# Fitting a minibinder to an EAL domain-containing protein

The target was an EAL domain-containing protein from Promicromonospora soli, and the binder was a helical miniprotein of 80 residues.

Target sequence: MISSVAVRIESAELTGEELSELLGPSTWHADRDSLVSARRPDGPRRQMTTWIKESSVSSDEISVHVDSLQDVMRAANHARTQGVDITIDLTFMVEAREMGFIVALEVGLLKRLAELGCGLVADVYNSSTD

Starting binder sequence: QVNYEDLKKALEEFIKYMIDRYEDRDEVKEFLEEILKEIEKVEDEEDFKDALEEIAEEFKESGEFWFMYFFVKRLLKLLQ

Predicted complex (target, then binder):
Amino acid sequence: MISSVAVRIESAELTGEELSELLGPSTWHADRDSLVSARRPDGPRRQMTTWIKESSVSSDEISVHVDSLQDVMRAANHARTQGVDITIDLTFMVEAREMGFIVALEVGLLKRLAELGCGLVADVYNSSTD
Amino acid sequence: QVNYEDLKKALEEFIKYMIDRYEDRDEVKEFLEEILKEIEKVEDEEDFKDALEEIAEEFKESGEFWFMYFFVKRLLKLLQ
Repeated sequence: MISSVAVRIESAELTGEELSELLGPSTWHADRDSLVSARRPDGPRRQMTTWIKESSVSSDEISVHVDSLQDVMRAANHARTQGVDITIDLTFMVEAREMGFIVALEVGLLKRLAELGCGLVADVYNSSTD
Repeated sequence: QVNYEDLKKALEEFIKYMIDRYEDRDEVKEFLEEILKEIEKVEDEEDFKDALEEIAEEFKESGEFWFMYFFVKRLLKLLQ
């Protein structure tokens, strides 16, 4: 099962608010130098700003999620080509059962991601508890 | 039929995997290592459930760890 599809942007230079001015509102962000966990006040601090926008649609097809996120991805890629120091990734979760799960990435999708300057990160886990 | 000790081991292994995945993010690794140590000290099912509830809220508060939040919530569901 594919879930939790989002665009994830990281920056050593910009805050989450500054990224939001360029990209529109995030689903979630945290600034560089903020605590990794607010519950650990003596704990480690972030080395990068992380900015996340979740896909607003429900689908097992990654291309449908890219359609919903592409305006944000285009704005981010444009900023990067203008010298803003950011990375752009499409991220999603893959729940694999005992028999596995197939993620098919069509060549057209790969071309779209490349044109958007966007990496791809899949978090794959086995949910075979019991 | 799923016992707490198997679920504790599964969580420990999952967190170790996430630590390896974040090898370039020392601050996240340090955070996850602290959580792993707390889980390893748990000695009974009720303390494990309390730890899972606290850890779930901690992952939920950080939007980038929602994947880990989902995993922990699933473990809590299996213990009910």

The site combined a surface of strands, bearing target Trp28, Met93 and Asp123, with an arginine-rich loop running from Val36 to Met48. All structures and binding effects described here were computed, and none was measured. Each design was made by swapping binder residues in the incumbent, the best design up to that point, and was compared with it.

## Proline in place of Val2

With proline in place of Val2, the design ranked better and became the incumbent. Valine, near the binder's amino terminus, had rested against target Asp130, whereas proline kept no lasting contact with the target. The contacts did not explain the gain.

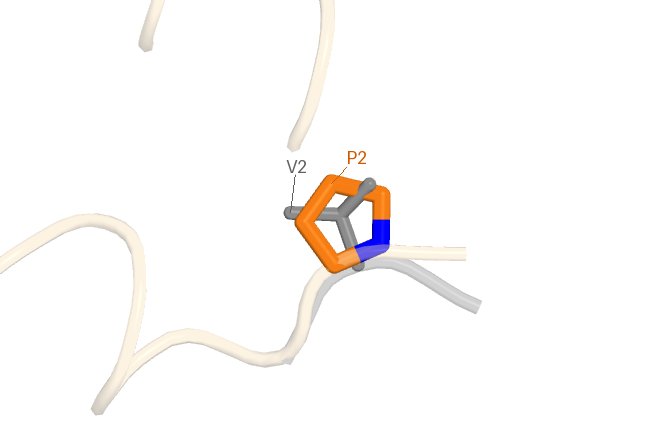
Proline in place of Val2, with the old binder overlaid on the new pose and no target residue near enough to draw; close-ups show old side chains in gray, new ones in orange and target residues in blue. These views use one predicted model apiece and draw its polar contacts as dashes; the text follows the consensus of the predictions, so the two can differ.

## Tyrosine in place of Phe71

Tyrosine in place of Phe71 was predicted to bind more weakly. This position in the fourth helix had made no regular target contact, and tyrosine only grazed target Tyr125 and Asn126. Elsewhere, binder Glu27 lost its hold on target Arg46 and the Gln47 backbone, although binder Arg74 gained a salt bridge to target Glu95. The added hydroxyl may have shifted the fit without finding a partner of its own.

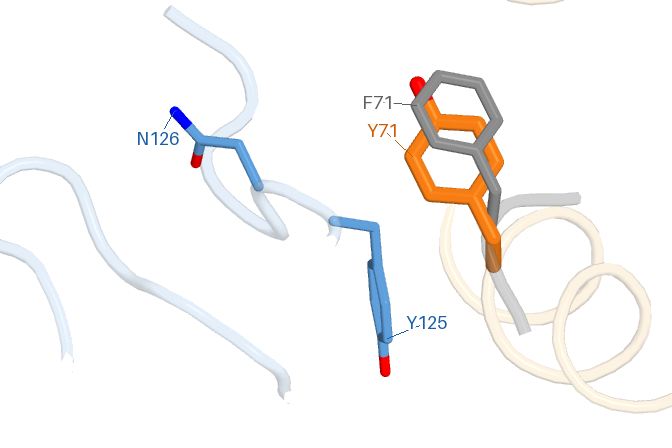
Tyrosine in place of Phe71 beside target Tyr125 and Asn126, with the old binder overlaid on the new pose.

## Valine in place of Ser62

The design with valine in place of Ser62 ranked worse. In the loop before the fourth helix, serine had brushed target Trp28 and Arg46. Valine settled against target Val36 and Ser37, but binder Phe65 left Val36 and binder Glu64 left Trp28. In this setting, the new packing seemingly did not repay what it displaced.

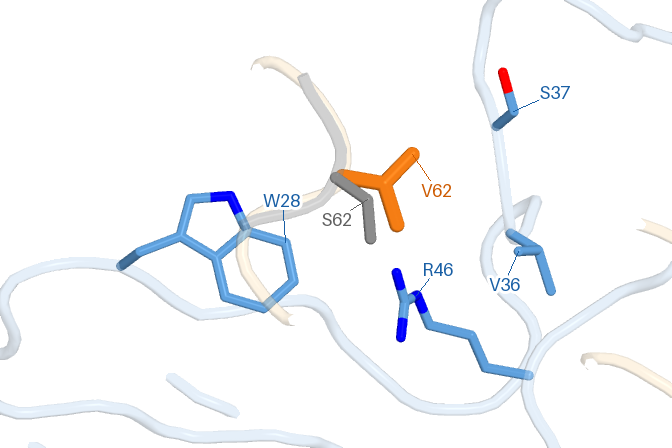
Valine in place of Ser62, with target Trp28, Val36, Ser37 and Arg46.

## Glutamine in place of Phe70

Glutamine in place of Phe70 left the ranking about level, and the incumbent stayed. Both side chains lay against target Met93 from the fourth helix. Glutamine's methylene groups can supply some nonpolar contact, so an aromatic ring appeared dispensable here.

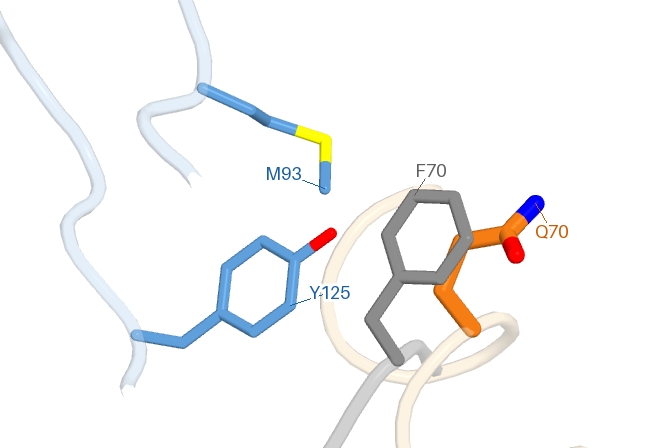
Glutamine in place of Phe70, near target Met93 and Tyr125.

## Valine in place of Arg21

Predicted binding weakened with valine in place of Arg21. Arginine had reached from the first helix to form a salt bridge with target Asp123, which short, uncharged valine could not do. Binder Phe67 also slipped off target Val124 and Tyr125, so the cost may have included packing as well as charge pairing.

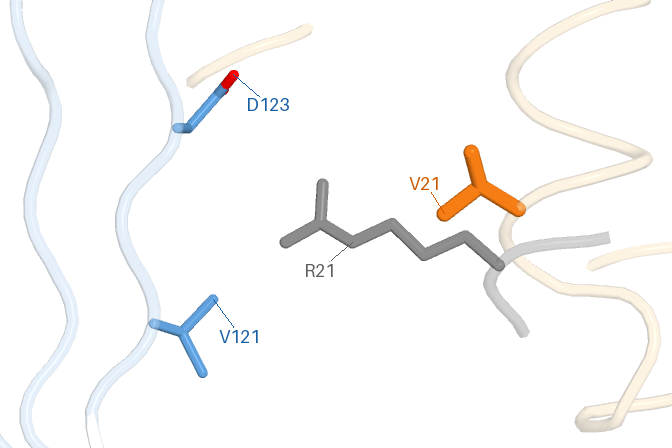
Valine in place of Arg21, with target Val121 and Asp123.

## Glycine, leucine and isoleucine in place of Glu27, Glu38 and Glu58

A design with glycine in place of Glu27, leucine in place of Glu38 and isoleucine in place of Glu58 ranked far worse. It could not be placed reliably on the target. Glu27 had nestled against target Val36 and the stretch from Arg45 to Gln47, while Glu38 and Glu58 had both paired with target Arg40. Removing these acids probably spoiled the match to the basic loop, though no single swap could be blamed.

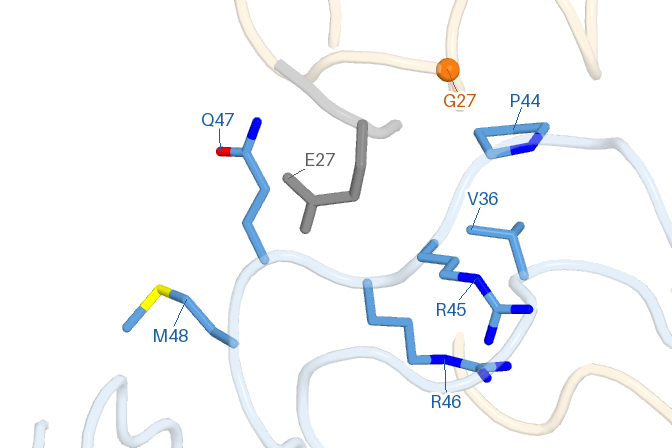
Glycine in place of Glu27, beside target Val36 and the loop from Pro44 to Met48.

## Tyrosine in place of Glu58

Tyrosine in place of Glu58, on its own, also ranked far worse. Again the model gave no trustworthy pose. From the third helix, glutamate had hydrogen-bonded to target Ser37, lain along Arg39 and formed a salt bridge with Arg40. A bulky neutral ring could hardly reproduce that combination, which suggested that Glu58 was an anchor.

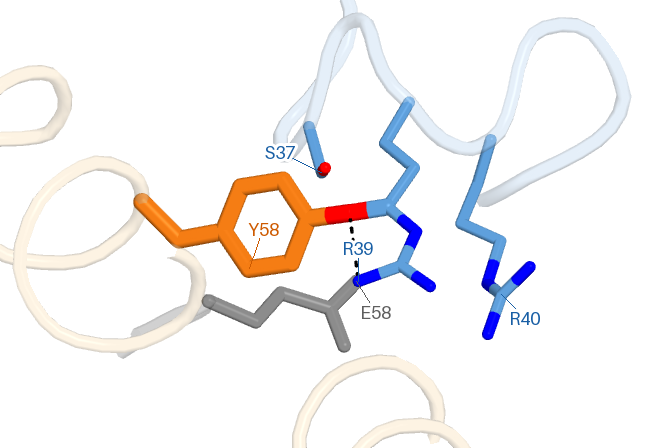
Tyrosine in place of Glu58, with target Ser37, Arg39 and Arg40.

## Aspartates in place of Glu27 and Glu38, valine in place of Ser62

Aspartate in place of Glu27, aspartate in place of Glu38 and valine in place of Ser62 together gave tighter predicted binding, and all were carried forward. Asp38 preserved the salt bridge to target Arg40, and Val62 again met target Val36 and Ser37.

The main rearrangement came at the start of the second helix. Asp27 gave up glutamate's contacts with target Val36 and Arg45 but stayed against Arg46 and Gln47. The backbones of binder Asp24, Asp26 and Asp27 now hydrogen-bonded to Gln47, and binder Arg25 leaned on target Met48. The shorter acid plausibly let the main chain draw closer. The design improved even though binder Arg21 lost its salt bridge and Val62 had been unfavorable alone.

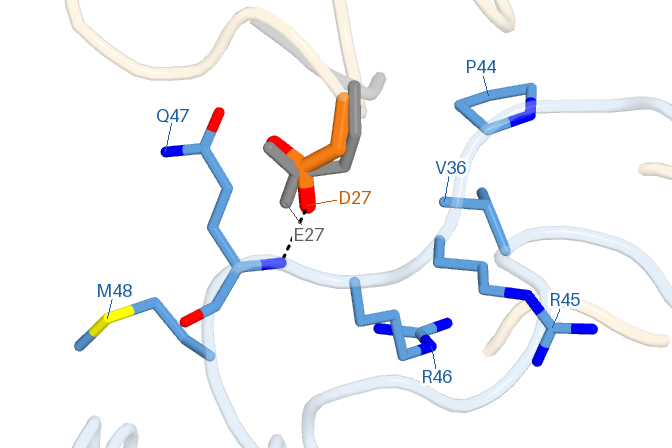
Aspartate in place of Glu27, beside target Val36, Arg45, Arg46 and Gln47.

## Glutamate in place of Asp27

Restoring glutamate in place of Asp27 was predicted to bind far more weakly. The longer side chain returned to target Val36 and Arg45 and hydrogen-bonded to Gln47 itself. The binder's backbone bonds to Gln47 vanished, as did the contact between binder Arg25 and target Met48, and the return of binder Arg21's salt bridge did not compensate. This reversal isolated position 27: at equal charge, one extra methylene apparently prevented the close backbone fit.

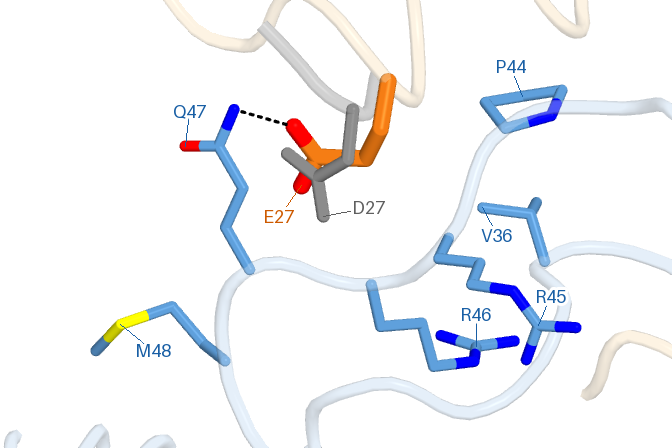
Glutamate in place of Asp27, with target Val36 and the loop from Pro44 to Met48.

## Histidine, alanine and arginine in place of Arg25, Glu64 and Phe67

Histidine in place of Arg25, alanine in place of Glu64 and arginine in place of Phe67 made a design that ranked worse. His25 lacked arginine's salt bridge to target Glu10 and its contact with Met48. Ala64 surrendered a salt bridge to target Arg46 and a hydrogen bond to Thr50. Arg67 touched target Asp123 without forming a salt bridge and no longer covered Met93. The backbone bonds to target Gln47 also went, and any of these losses could have contributed.

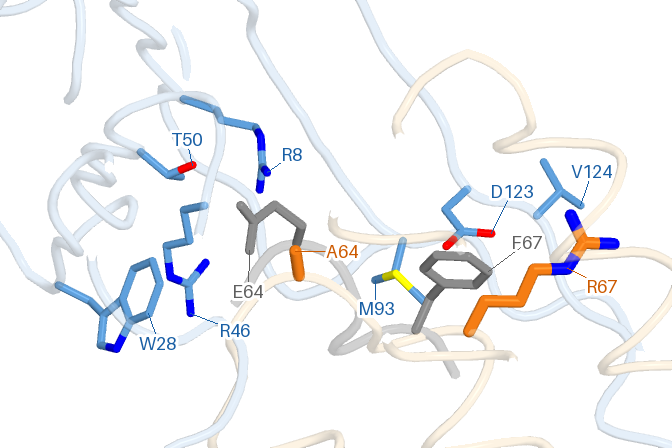
Alanine in place of Glu64 and arginine in place of Phe67, among target Arg8, Trp28, Arg46, Thr50, Met93 and Asp123.

## Glutamate, serine and proline in place of Asp27, Phe67 and Lys77

Weaker binding was predicted for glutamate in place of Asp27, serine in place of Phe67 and proline in place of Lys77. As before, Glu27 came with the loss of backbone bonds to target Gln47. Ser67 hydrogen-bonded to target Asp123 but abandoned Met93. Neither residue at position 77 engaged the target steadily, though proline could have strained the fourth helix. The contacts left unclear why this combination cost less than Glu27 alone.

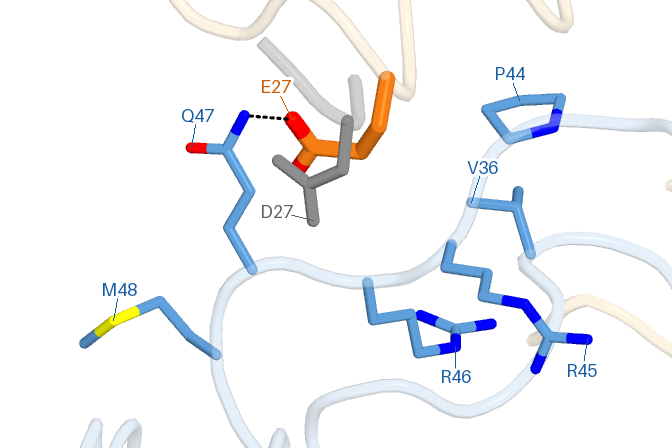
Glutamate in place of Asp27, near target Val36, Arg45, Arg46 and Gln47.

## Valine in place of Glu61

With valine in place of Glu61, the design ranked far worse. Glutamate, in the third helix, had lain against target Arg39 and formed a salt bridge with it. Valine did neither and merely skimmed target Trp28. Since little else changed, the pairing with Arg39 looked like another anchor.

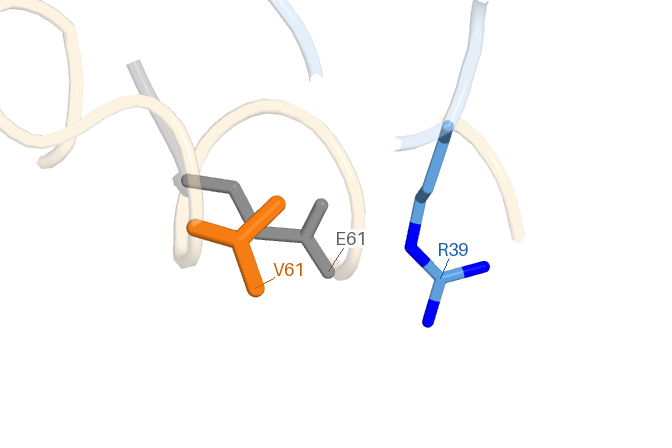
Valine in place of Glu61, beside target Arg39.

## Glutamine, threonine and tyrosine in place of Asp24, Phe31 and Phe67

Glutamine in place of Asp24, threonine in place of Phe31 and tyrosine in place of Phe67 made no appreciable difference to the ranking, and none was kept. Gln24 lost the backbone bond to target Gln47. Thr31 still touched target Val36 but no longer reached Ser37 or Arg40. Tyr67 retained target Met93 and Asp123 while adding hydrogen bonds to Thr91 and the Phe92 backbone. Gains and losses may have cancelled.

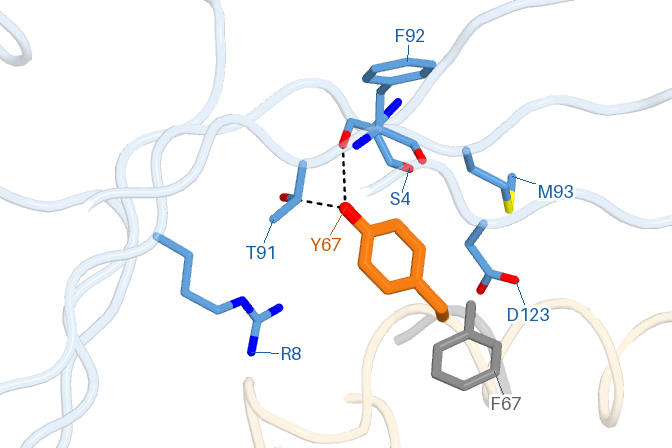
Tyrosine in place of Phe67, with target Thr91, Phe92, Met93 and Asp123.

## Tyrosine, glutamine and isoleucine in place of Asp24, Arg25 and Glu30

The combination of tyrosine in place of Asp24, glutamine in place of Arg25 and isoleucine in place of Glu30 was predicted to bind far more weakly. Ile30 rested on target Pro44 as glutamate had. Tyr24, however, lost touch with the target, and Gln25 gave up the Glu10 salt bridge and the Met48 contact. Binder Asp26 and Asp27 also lost their backbone bonds to target Gln47, suggesting that the whole segment had loosened.

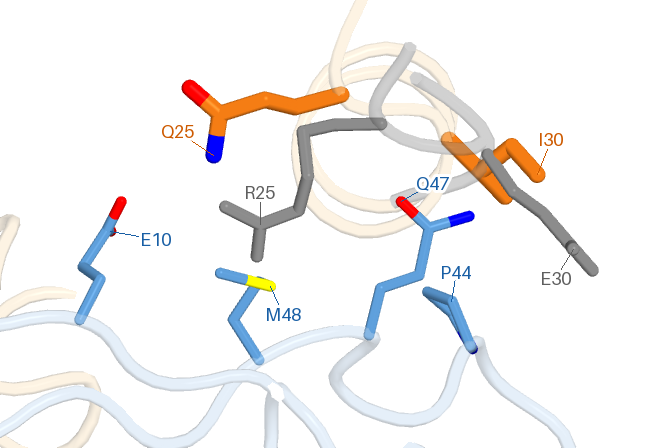
Glutamine in place of Arg25 and isoleucine in place of Glu30, with target Glu10, Pro44, Gln47 and Met48.

## Methionine in place of Val28

Methionine in place of Val28 ranked better and gave a new incumbent. Valine, in the second helix, had not made steady contact with the target, but the longer, flexible methionine reached target Val36. Binder Arg25 also no longer sat close to the like-charged target Arg46. Added hydrophobic packing and reduced repulsion could both have helped.

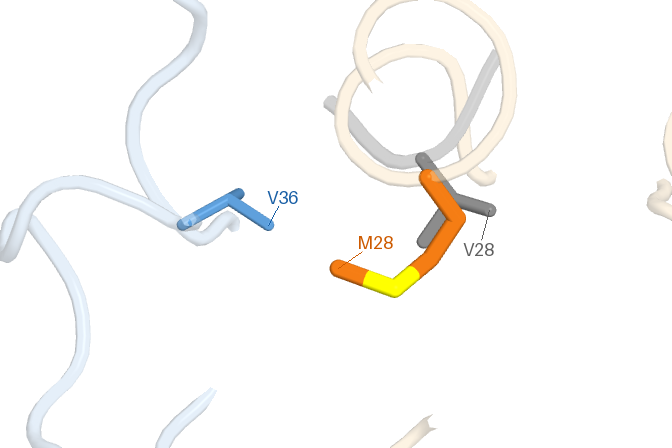
Methionine in place of Val28, beside target Val36.

## Glutamine in place of Glu64

Glutamine in place of Glu64 ranked worse. From its loop, glutamate had formed a salt bridge with target Arg46, hydrogen-bonded to Thr50 and rested against Trp28. The amide kept only a hydrogen bond to Arg46, and binder Glu61 lost its packing against target Arg39. The two side chains are similar in size, so the negative charge probably mattered.

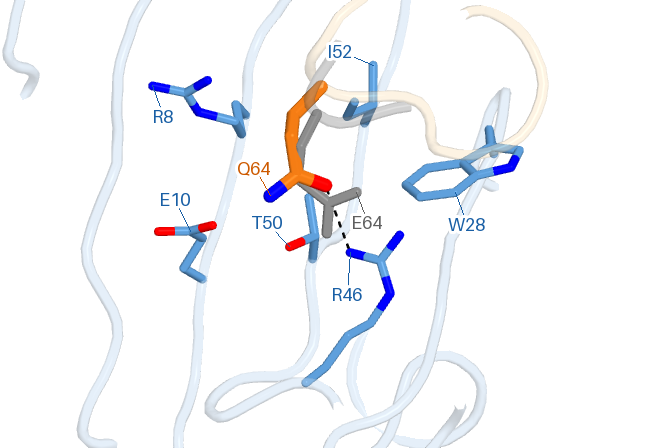
Glutamine in place of Glu64, with target Arg8, Trp28, Arg46 and Thr50.

## The resulting binder and what the target wanted

The best design overall carried Pro2, Asp27, Met28, Asp38 and Val62. It ranked far better than the starting binder, and its interface was predicted with confidence.

Final binder sequence: QPNYEDLKKALEEFIKYMIDRYEDRDDMKEFLEEILKDIEKVEDEEDFKDALEEIAEEFKEVGEFWFMYFFVKRLLKLLQ

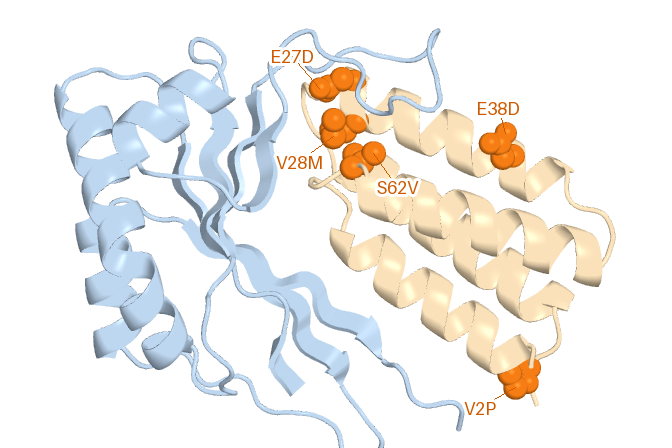
The whole final complex, with the target in pale blue, the binder in pale orange and side chains that differ from the start as orange spheres.

The predictions favored acids facing the target's arginines: binder Glu58 at Arg40, Glu61 at Arg39 and Glu64 at Arg46, with binder Glu34 and Asp38 also pairing with Arg40. At binder position 27 they favored the short acid, aspartate, which accompanied a close fit of the neighboring backbone to target Gln47. Binder Arg25 flanked that fit, reaching target Glu10 and Met48.

Nonpolar side chains completed the interface. Binder Met28, Phe31 and Val62 gathered around target Val36, although Val62 appeared in an improvement only alongside the new aspartates. Binder Phe67 and Phe70 covered target Met93, with position 70 also accepting glutamine.

The predictions argued against neutral replacements at binder positions 58, 61 and 64, against lengthening Asp27, and against combinations that pulled the segment from Asp24 to Asp27 away from target Gln47.